A tryptophan on a β-strand is the landmark of this site on a STAS/SEC14 domain-containing protein from Gammaproteobacteria. The surface around it, made up of strands, helices and loops, was the target for a series of nanobody variants.

Target sequence: MQRMNYHGHFTLWRENQLIVAKVYGAWSMDTAQDYATQLKDLALSMNGQPWARVVFLDQWQLGTPDFEKVMKDLMSWCVSHQLKYTAYVFQPSHLREHQLDKVINQASDTSQKKIFTHQQDALDWLNSVGFALPSLSNSKC

Starting nanobody: QLQLVESGGGLVQAGGSMRLSCAASRNIKYFLVGWHRQAPGKQRELVAKINLSYTSYADSVKGRFTISRDNTKNTVYLQMNSLKVEDTAVYYCAAMTVYEDWGSWGQGTQVTVSS

This is the structural model for those sequences.
């Protein structure tokens, strides 16, 4: 079972003007740099149009702080390239929210950010600010 | 809603080649699309995936299979070369969705590799 190898990884793709990230495991510096490269390529594919992102963090195990600069530089770059809104989705816990604070609440990131416990609330908020997903399968019918 | 239809399967001799197609009902240029397979009695496994220009492959098929996309036809291909009997399976394509890791499955296409 390939999923039980707990090296850090991610799934990253675009739907309309929304970039979706699902992040897993403890990230190495190499994984963080690969994520940044792929995120920038997706953002550039927006051709200068405004975009938003939703990030699913439930299975992410924070790595060492040494990738913090890569993430800060990435967020600064994203804001300078039309990132307007970020929704973070994860089940809150006092310890986990504290550990994520330095990644989520960066001074260089002036995009509007909100934290949600349920994905539908995050998607509803992004829709309300102009960034809807076309449904691939949002209900059984 | 996104619908995916697989085609191109059939019977092929070991060492041969075959190309599978995954036709999408809409533009999938920016979607993460994957080819999966399920041999009899085994779990479905990811074989290859593509997102923009980024591709990855299962170790068992590296160097033999190539995933590609034609955005003008909304189609993802799996070129399978140097086929082995153990490649015999039903092959499925699926797209990554926000609601679950692999959704929008097609119906599958049978590939049978004979010795």
């Amino acid at each position: 079972m390939q999923r039980m190898n707990y090296h850090g990884h991610f799934t990253l793709w675009r739907e309309n003007q929304l970039i979706v990230a699902k992040v897993y495991g403890a990230w190495s510096m190499d994984t963080a740099q690969d994520y940044a490269t792929q995120l920038k390529d997706l953002a550039l594919s927006m051709n200068g149009q405004p975009w938003a992102r939703v990030v699913f963090l439930d299975q992410w195990q924070l790595g060492t702080p040494d990738f913090e600069k890569v993430m800060k530089d990435l967020m600064s770059w994203c804001v300078s390239h039309q990132l307007k809104y970020t929704a973070y989705v994860f089940q809150p816990s006092h310890l986990r929210e504290h550990q994520l604070d330095k990644v989520i609440n960066q001074a260089s990131d002036t995009s509007q950010k909100k934290i949600f416990t349920h994905q539908q609330d995050a998607l509803d908020w992004l829709n309300s600010v102009g960034f809807a997903l076309p449904s691939l399968s949002n209900s059984k019918c | 809603q996104l619908q995916l239809v697989e085609s191109g399967g059939g019977l092929v001799q070991a060492g041969g080649s075959m190309r599978l197609s995954c036709a999408a009902s809409r533009n999938i240029k920016y979607f993460l699309v994957g080819w999966h397979r399920q041999a009899p009695g085994k779990q479905r496994e990811l074989v290859a995936k593509i997102n923009l220009s980024y591709t990855s492959y299962a170790d068992s098929v590296k160097g033999r299979f190539t995933i590609s996309r034609d955005n003008t036809k909304n189609t993802v291909y799996l070129q399978m070369n140097s086929l082995k009997v153990e490649d015999t399976a039903v092959y499925y394509c699926a797209a990554m969705t926000v609601y679950e890791d692999w959704g929008s499955w097609g119906q599958g296409t049978q590939v049978t590799v004979s010795s």

Every structure and binding outcome here was computed, and none was measured. Each trial made one or more substitutions in the reference, the best design up to that point. Residues are numbered sequentially along each chain, without an antibody numbering scheme.

## Trial 1: V98→A

V98, in the binder's CDR3, lay against the target's V20, F56, L123 and L133. Shortening it to alanine was predicted to be severely damaging, and the starting design remained the reference. The variant had no reliable placement on the target, probably because a lone methyl group could not cover this hydrophobic patch as branched valine had.

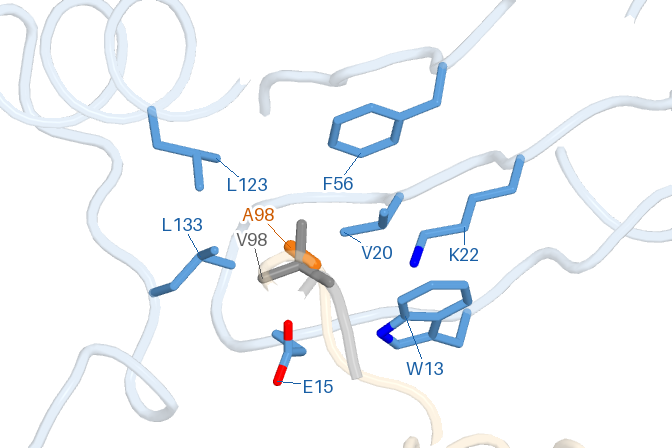
V98→A near target V20, F56, L123 and L133, with the old side chain gray, the new one orange and target residues blue. Each close-up shows one of several predicted models, with close polar atoms joined by dashes; the text counts only contacts that most of the models share.

## Trial 2: S53→K

Lysine replaced the binder's S53, a CDR2 residue with no consistent target contact. The variant came out ahead in the prediction and became the reference. K53 only grazed the target's D41, while binder Y30 lost its backbone hydrogen bond with target R14 and binder F31 left target E15. Attraction between the lysine and the acidic D41 may have outweighed those losses.

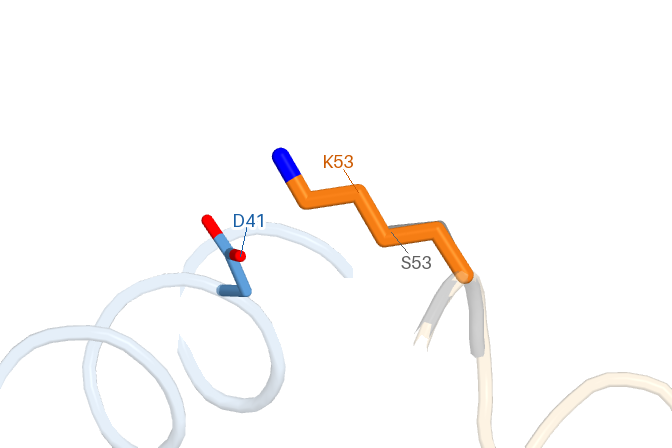
S53→K beside the target's D41.

## Trial 3: Y54→L and Y99→E

Binder Y54 rested on target Q38 and hydrogen-bonded to D41, while binder Y99 leaned on target L123. Replacing them with leucine and glutamate gave a far poorer predicted binder, and neither substitution was kept. No dependable complex emerged. Leucine lacks a hydroxyl to offer D41, and glutamate is a poor partner for a nonpolar side chain, so either or both could have been responsible.

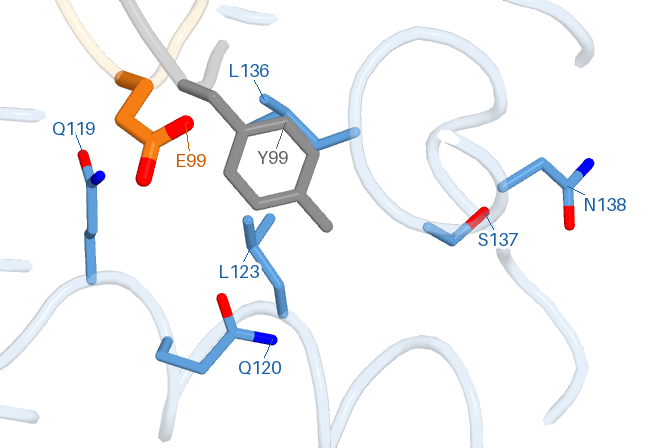
Y99→E with target Q119, Q120, L123 and L136.

## Trial 4: S56→R

The binder's S56, in CDR2, had no regular partner on the target. Arginine there was predicted to be tolerated, with no real gain, so the reference stood. R56 did form a salt bridge with target D34. Such a pair may barely repay the cost of shedding water and immobilizing a long side chain.

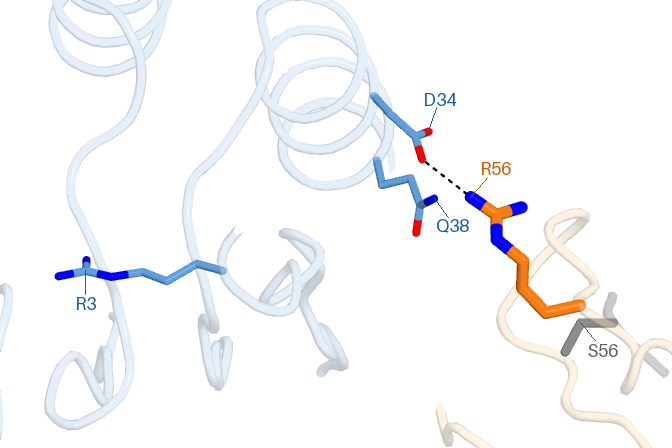
S56→R with target R3, D34 and Q38.

## Trial 5: L52→D and Y99→H

Binder L52, which sat against the target's helical D41 and L42, became aspartate, and binder Y99, which touched target L123, became histidine. The pair fell far behind in the prediction and was dropped. The nanobody could not be placed with confidence. Repulsion between the new aspartate and D41 was a plausible cause, as was the smaller, more polar ring at 99, but their effects could not be separated.

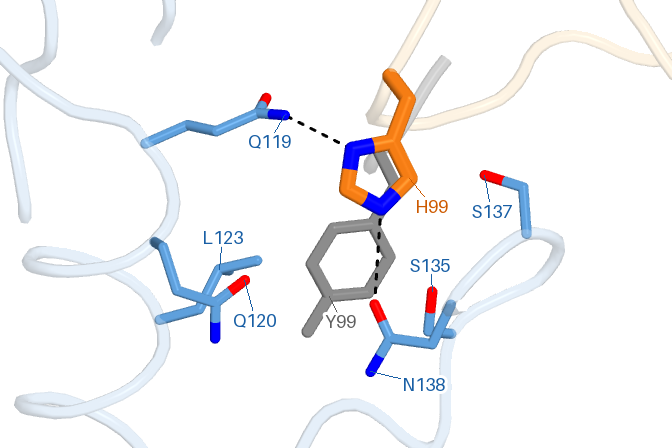
Y99→H with target Q119, Q120 and L123.

## Trial 6: K29→E and S104→Y

In the binder, K29 of CDR1 made no lasting target contact, and S104 of CDR3 just brushed target L136. With glutamate and tyrosine in their places, the design was predicted to bind better, and both substitutions were carried forward. Neither new residue held a steady contact, so the contacts did not explain the gain or show which substitution produced it.

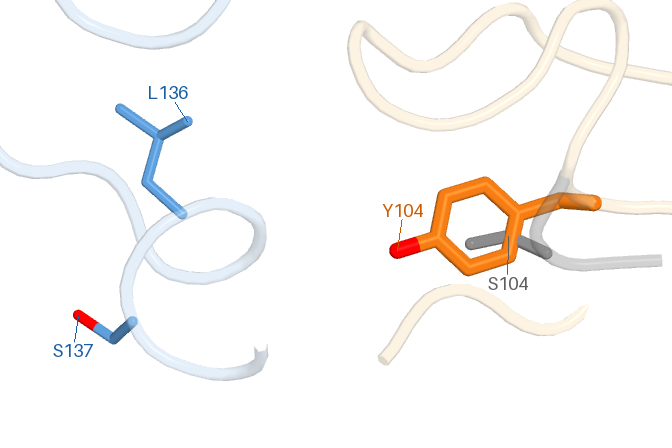
S104→Y beside target L136 and S137.

## Trial 7: L32→V and V98→G

Binder L32, in CDR1, lay on the landmark tryptophan, target W13. Binder V98 touched target E15, V20, F56 and L123, and its backbone hydrogen-bonded to E15 and Q119. Trimming the two to valine and glycine was predicted to be very damaging, and the reference was retained.

No convincing binding mode remained. Glycine removes the side chain and loosens the backbone, which fitted the earlier result with alanine, though a shorter reach toward W13 may also have contributed.

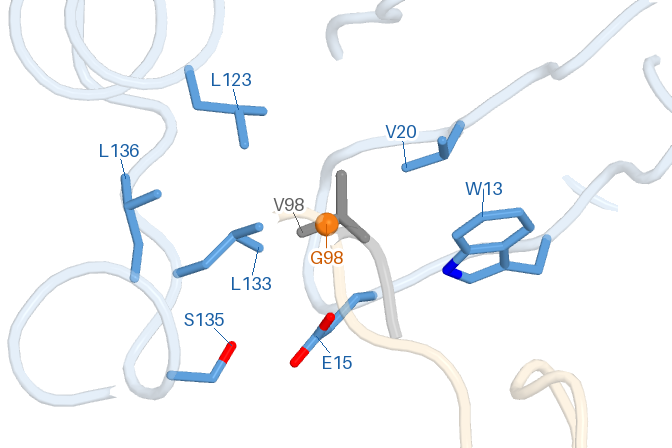
V98→G with target W13, E15, V20, L123 and L133.

## Trial 8: A95→I

A95, in the binder's CDR3, had no stable contact with the target. Isoleucine was predicted to be advantageous and joined the reference.

I95 made no steady contact either, but the interface shifted along a target loop. Binder L2 met target L136, binder R26 hydrogen-bonded to the backbone of target S135, and binder F31 reached target P134, while binder Y99 left L136. The bulkier, β-branched residue may have acted indirectly, by changing how CDR3 and its neighbours sat.

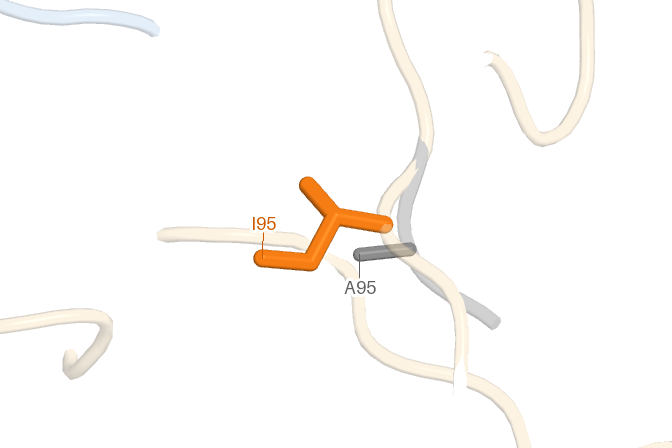
A95→I, with no target residue near enough to be drawn.

## Trial 9: L52→E

Binder L52, still against target D41 and L42, was changed to glutamate on its own. This variant was predicted to bind far worse and was set aside. It yielded no trustworthy pose. The likely reason was that it gave up nonpolar contact with L42 while bringing a negative charge next to D41, which suggested that aspartate had also been a liability in trial 5.

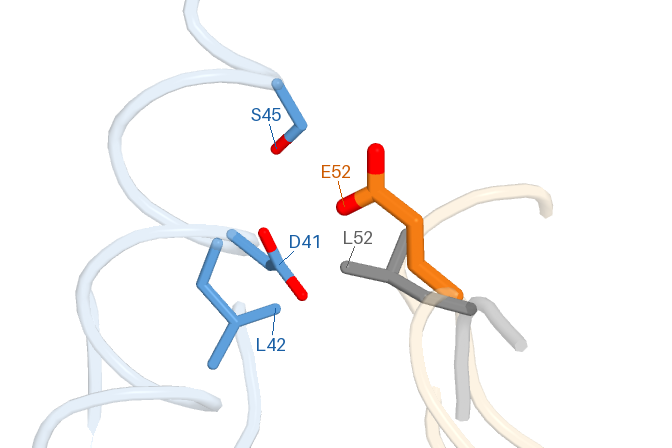
L52→E laid onto the earlier design's pose, with target D41, L42 and S45.

## Trial 10: Y104→I

By now binder Y104 lay against target L136 and S137 and hydrogen-bonded to the L136 backbone. Substituting isoleucine left the prediction about level, and tyrosine stayed in the reference. I104 kept only the packing against L136, implying that the tyrosine's other contacts were worth little on balance.

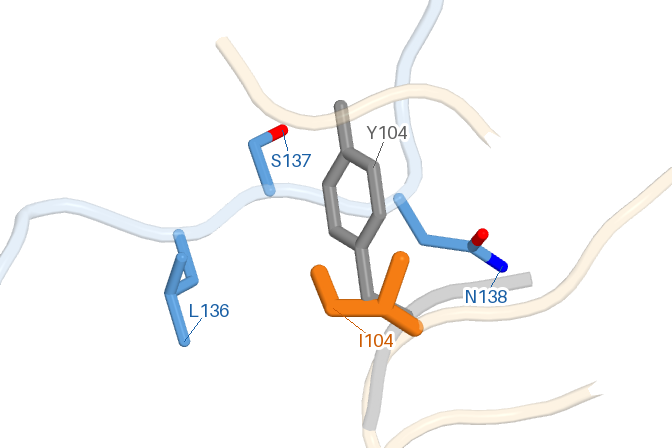
Y104→I with target L136, S137 and N138.

## Trial 11: M96→R

The binder's M96, in CDR3, rested on target W13. Arginine was predicted to be tolerated but did not displace the reference.

R96 lay along target T11 and W13, and binder L52 gained contact with target S45. Meanwhile binder V98 lost target V20, and binder D101 lost its salt bridge with target K22. Arginine's long aliphatic stem and flat tip can both pack against an aromatic ring, so it may have stood in for methionine while the other changes roughly cancelled.

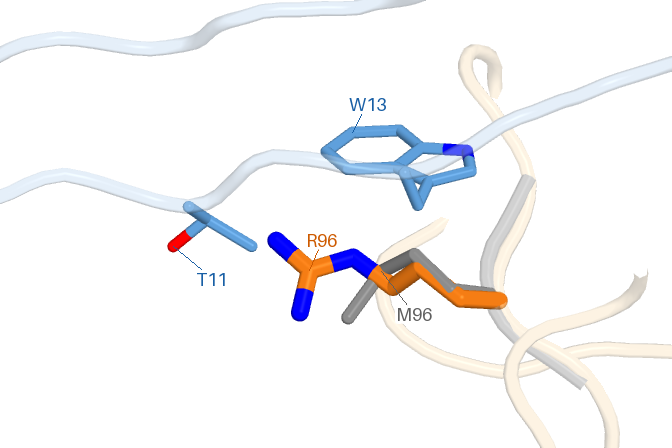
M96→R beside target T11 and W13.

## Trial 12: M96→Q

The same methionine, on target W13, was next replaced by glutamine. The result was a poorer predicted binder, and M96 was kept.

Q96 also touched target T11 and W13, but binder L32 moved from W13 to T11, and binder K53 lost the salt bridge it had by then formed with target D41. Binder F31 traded target P134 for E15, and binder Y30 regained its backbone bond with target R14. Since arginine had been tolerated, polarity alone was an unlikely explanation. Glutamine may have offered the ring too little packing surface.

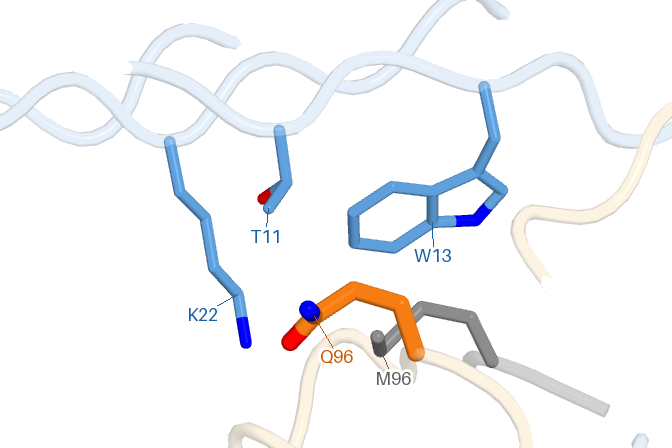
M96→Q with target T11, W13 and K22.

## Trial 13: Y54→E

Binder Y54 lay across target Q38 and D41 and hydrogen-bonded to the latter. With glutamate there, the design came out far behind in the prediction and was not retained. No well-defined complex was obtained. The substitution removed both the ring and a hydrogen-bond donor, and probably set one carboxylate against another at D41.

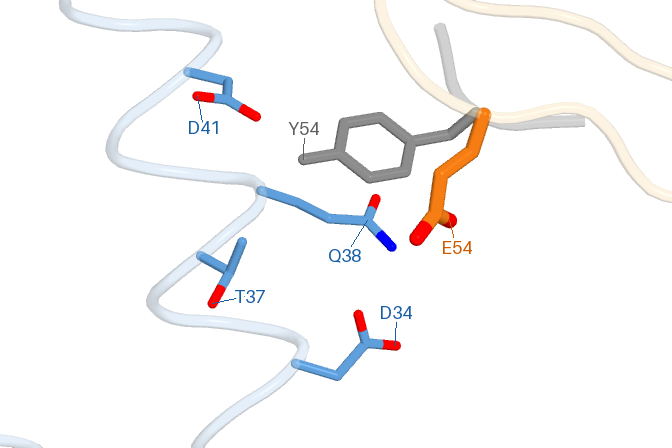
Y54→E laid onto the earlier design's pose, with target D34, T37, Q38 and D41.

## Trial 14: L52→W

Tryptophan took the place of binder L52, the neighbour of target D41 and L42. The variant was predicted to bind worse, so leucine stayed. W52 touched target L42 and S45 but no longer D41, which binder K53 now packed against. The loss was milder than with glutamate, suggesting that nonpolar character suited this spot but the large ring fitted less well than leucine.

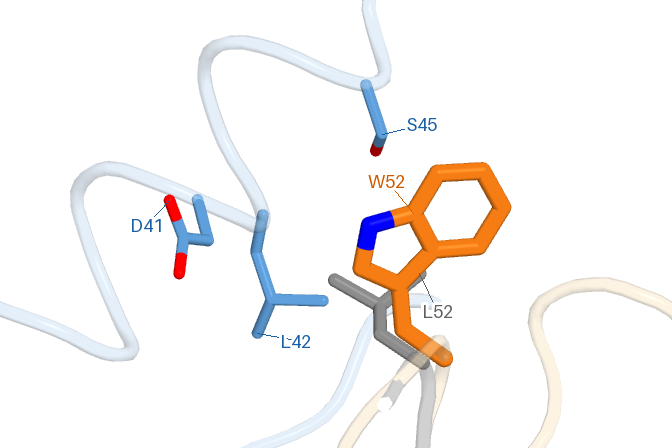
L52→W with target D41, L42 and S45.

## Trial 15: Y104→S

Binder Y104, which touched target L136 and S137 and bonded to the L136 backbone, was returned to serine. This was predicted to be advantageous, and the variant became the reference.

S104 only skimmed L136, but binder I95 now reached that residue and binder Y99 met target Q120. Binder F31 lost target P134, and binder V98 lost target V20. The small side chain may have let the target loop settle against I95. The result hinted that K29→E had supplied the gain in trial 6, although A95→I had changed the context since.

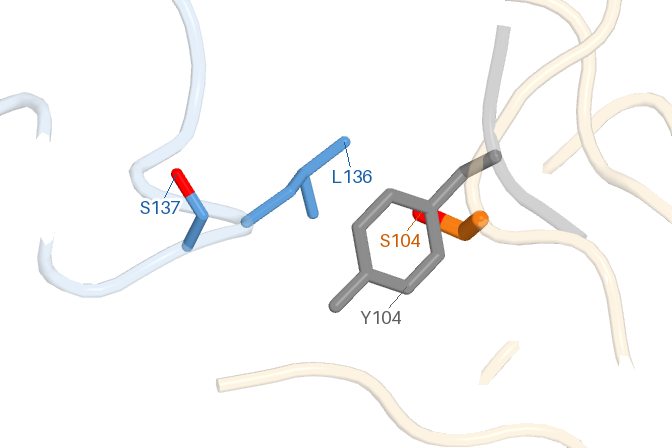
Y104→S beside target L136 and S137.

## What the target wants

The design from trial 15 was the best overall. It carried K29→E, S53→K and A95→I, had a confidently modelled interface, and was predicted to bind far better than the start.

Final nanobody: QLQLVESGGGLVQAGGSMRLSCAASRNIEYFLVGWHRQAPGKQRELVAKINLKYTSYADSVKGRFTISRDNTKNTVYLQMNSLKVEDTAVYYCAIMTVYEDWGSWGQGTQVTVSS

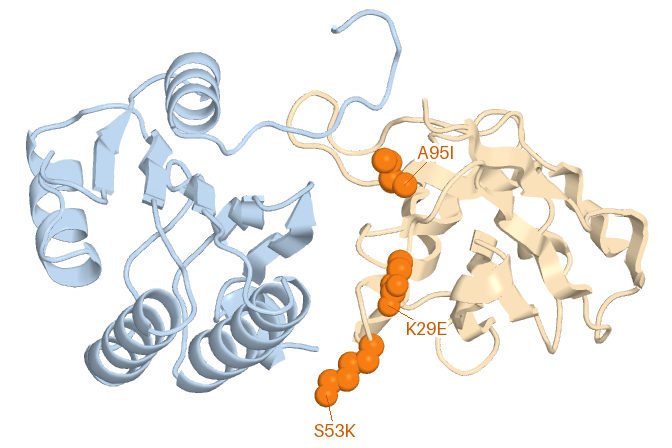
The final complex, with the target pale blue, the binder pale orange and the side chains that differ from the start as orange spheres.

The predictions favored two main anchors. In CDR3, binder V98 supplied a branched hydrophobic side chain for target F56, L123 and L133, accompanied by Y99, which was never varied alone. In CDR2, the helical surface around target D41 and L42 was best met by a medium-sized nonpolar residue at binder position 52, a lysine at 53 and a hydrogen-bonding tyrosine at 54.

Elsewhere, target W13 was covered by binder L32 and a long side chain at 96, where methionine and arginine fared alike. Near target L136, the preferred binder combination was isoleucine at 95 with a small serine at 104.

The predictions argued most strongly against acidic residues at binder positions 52 and 54 and against shrinking V98, and less strongly against tryptophan at 52 or glutamine at 96. An extra salt bridge or hydrogen bond, as seen at binder positions 56 and 104, was no guarantee of better predicted binding.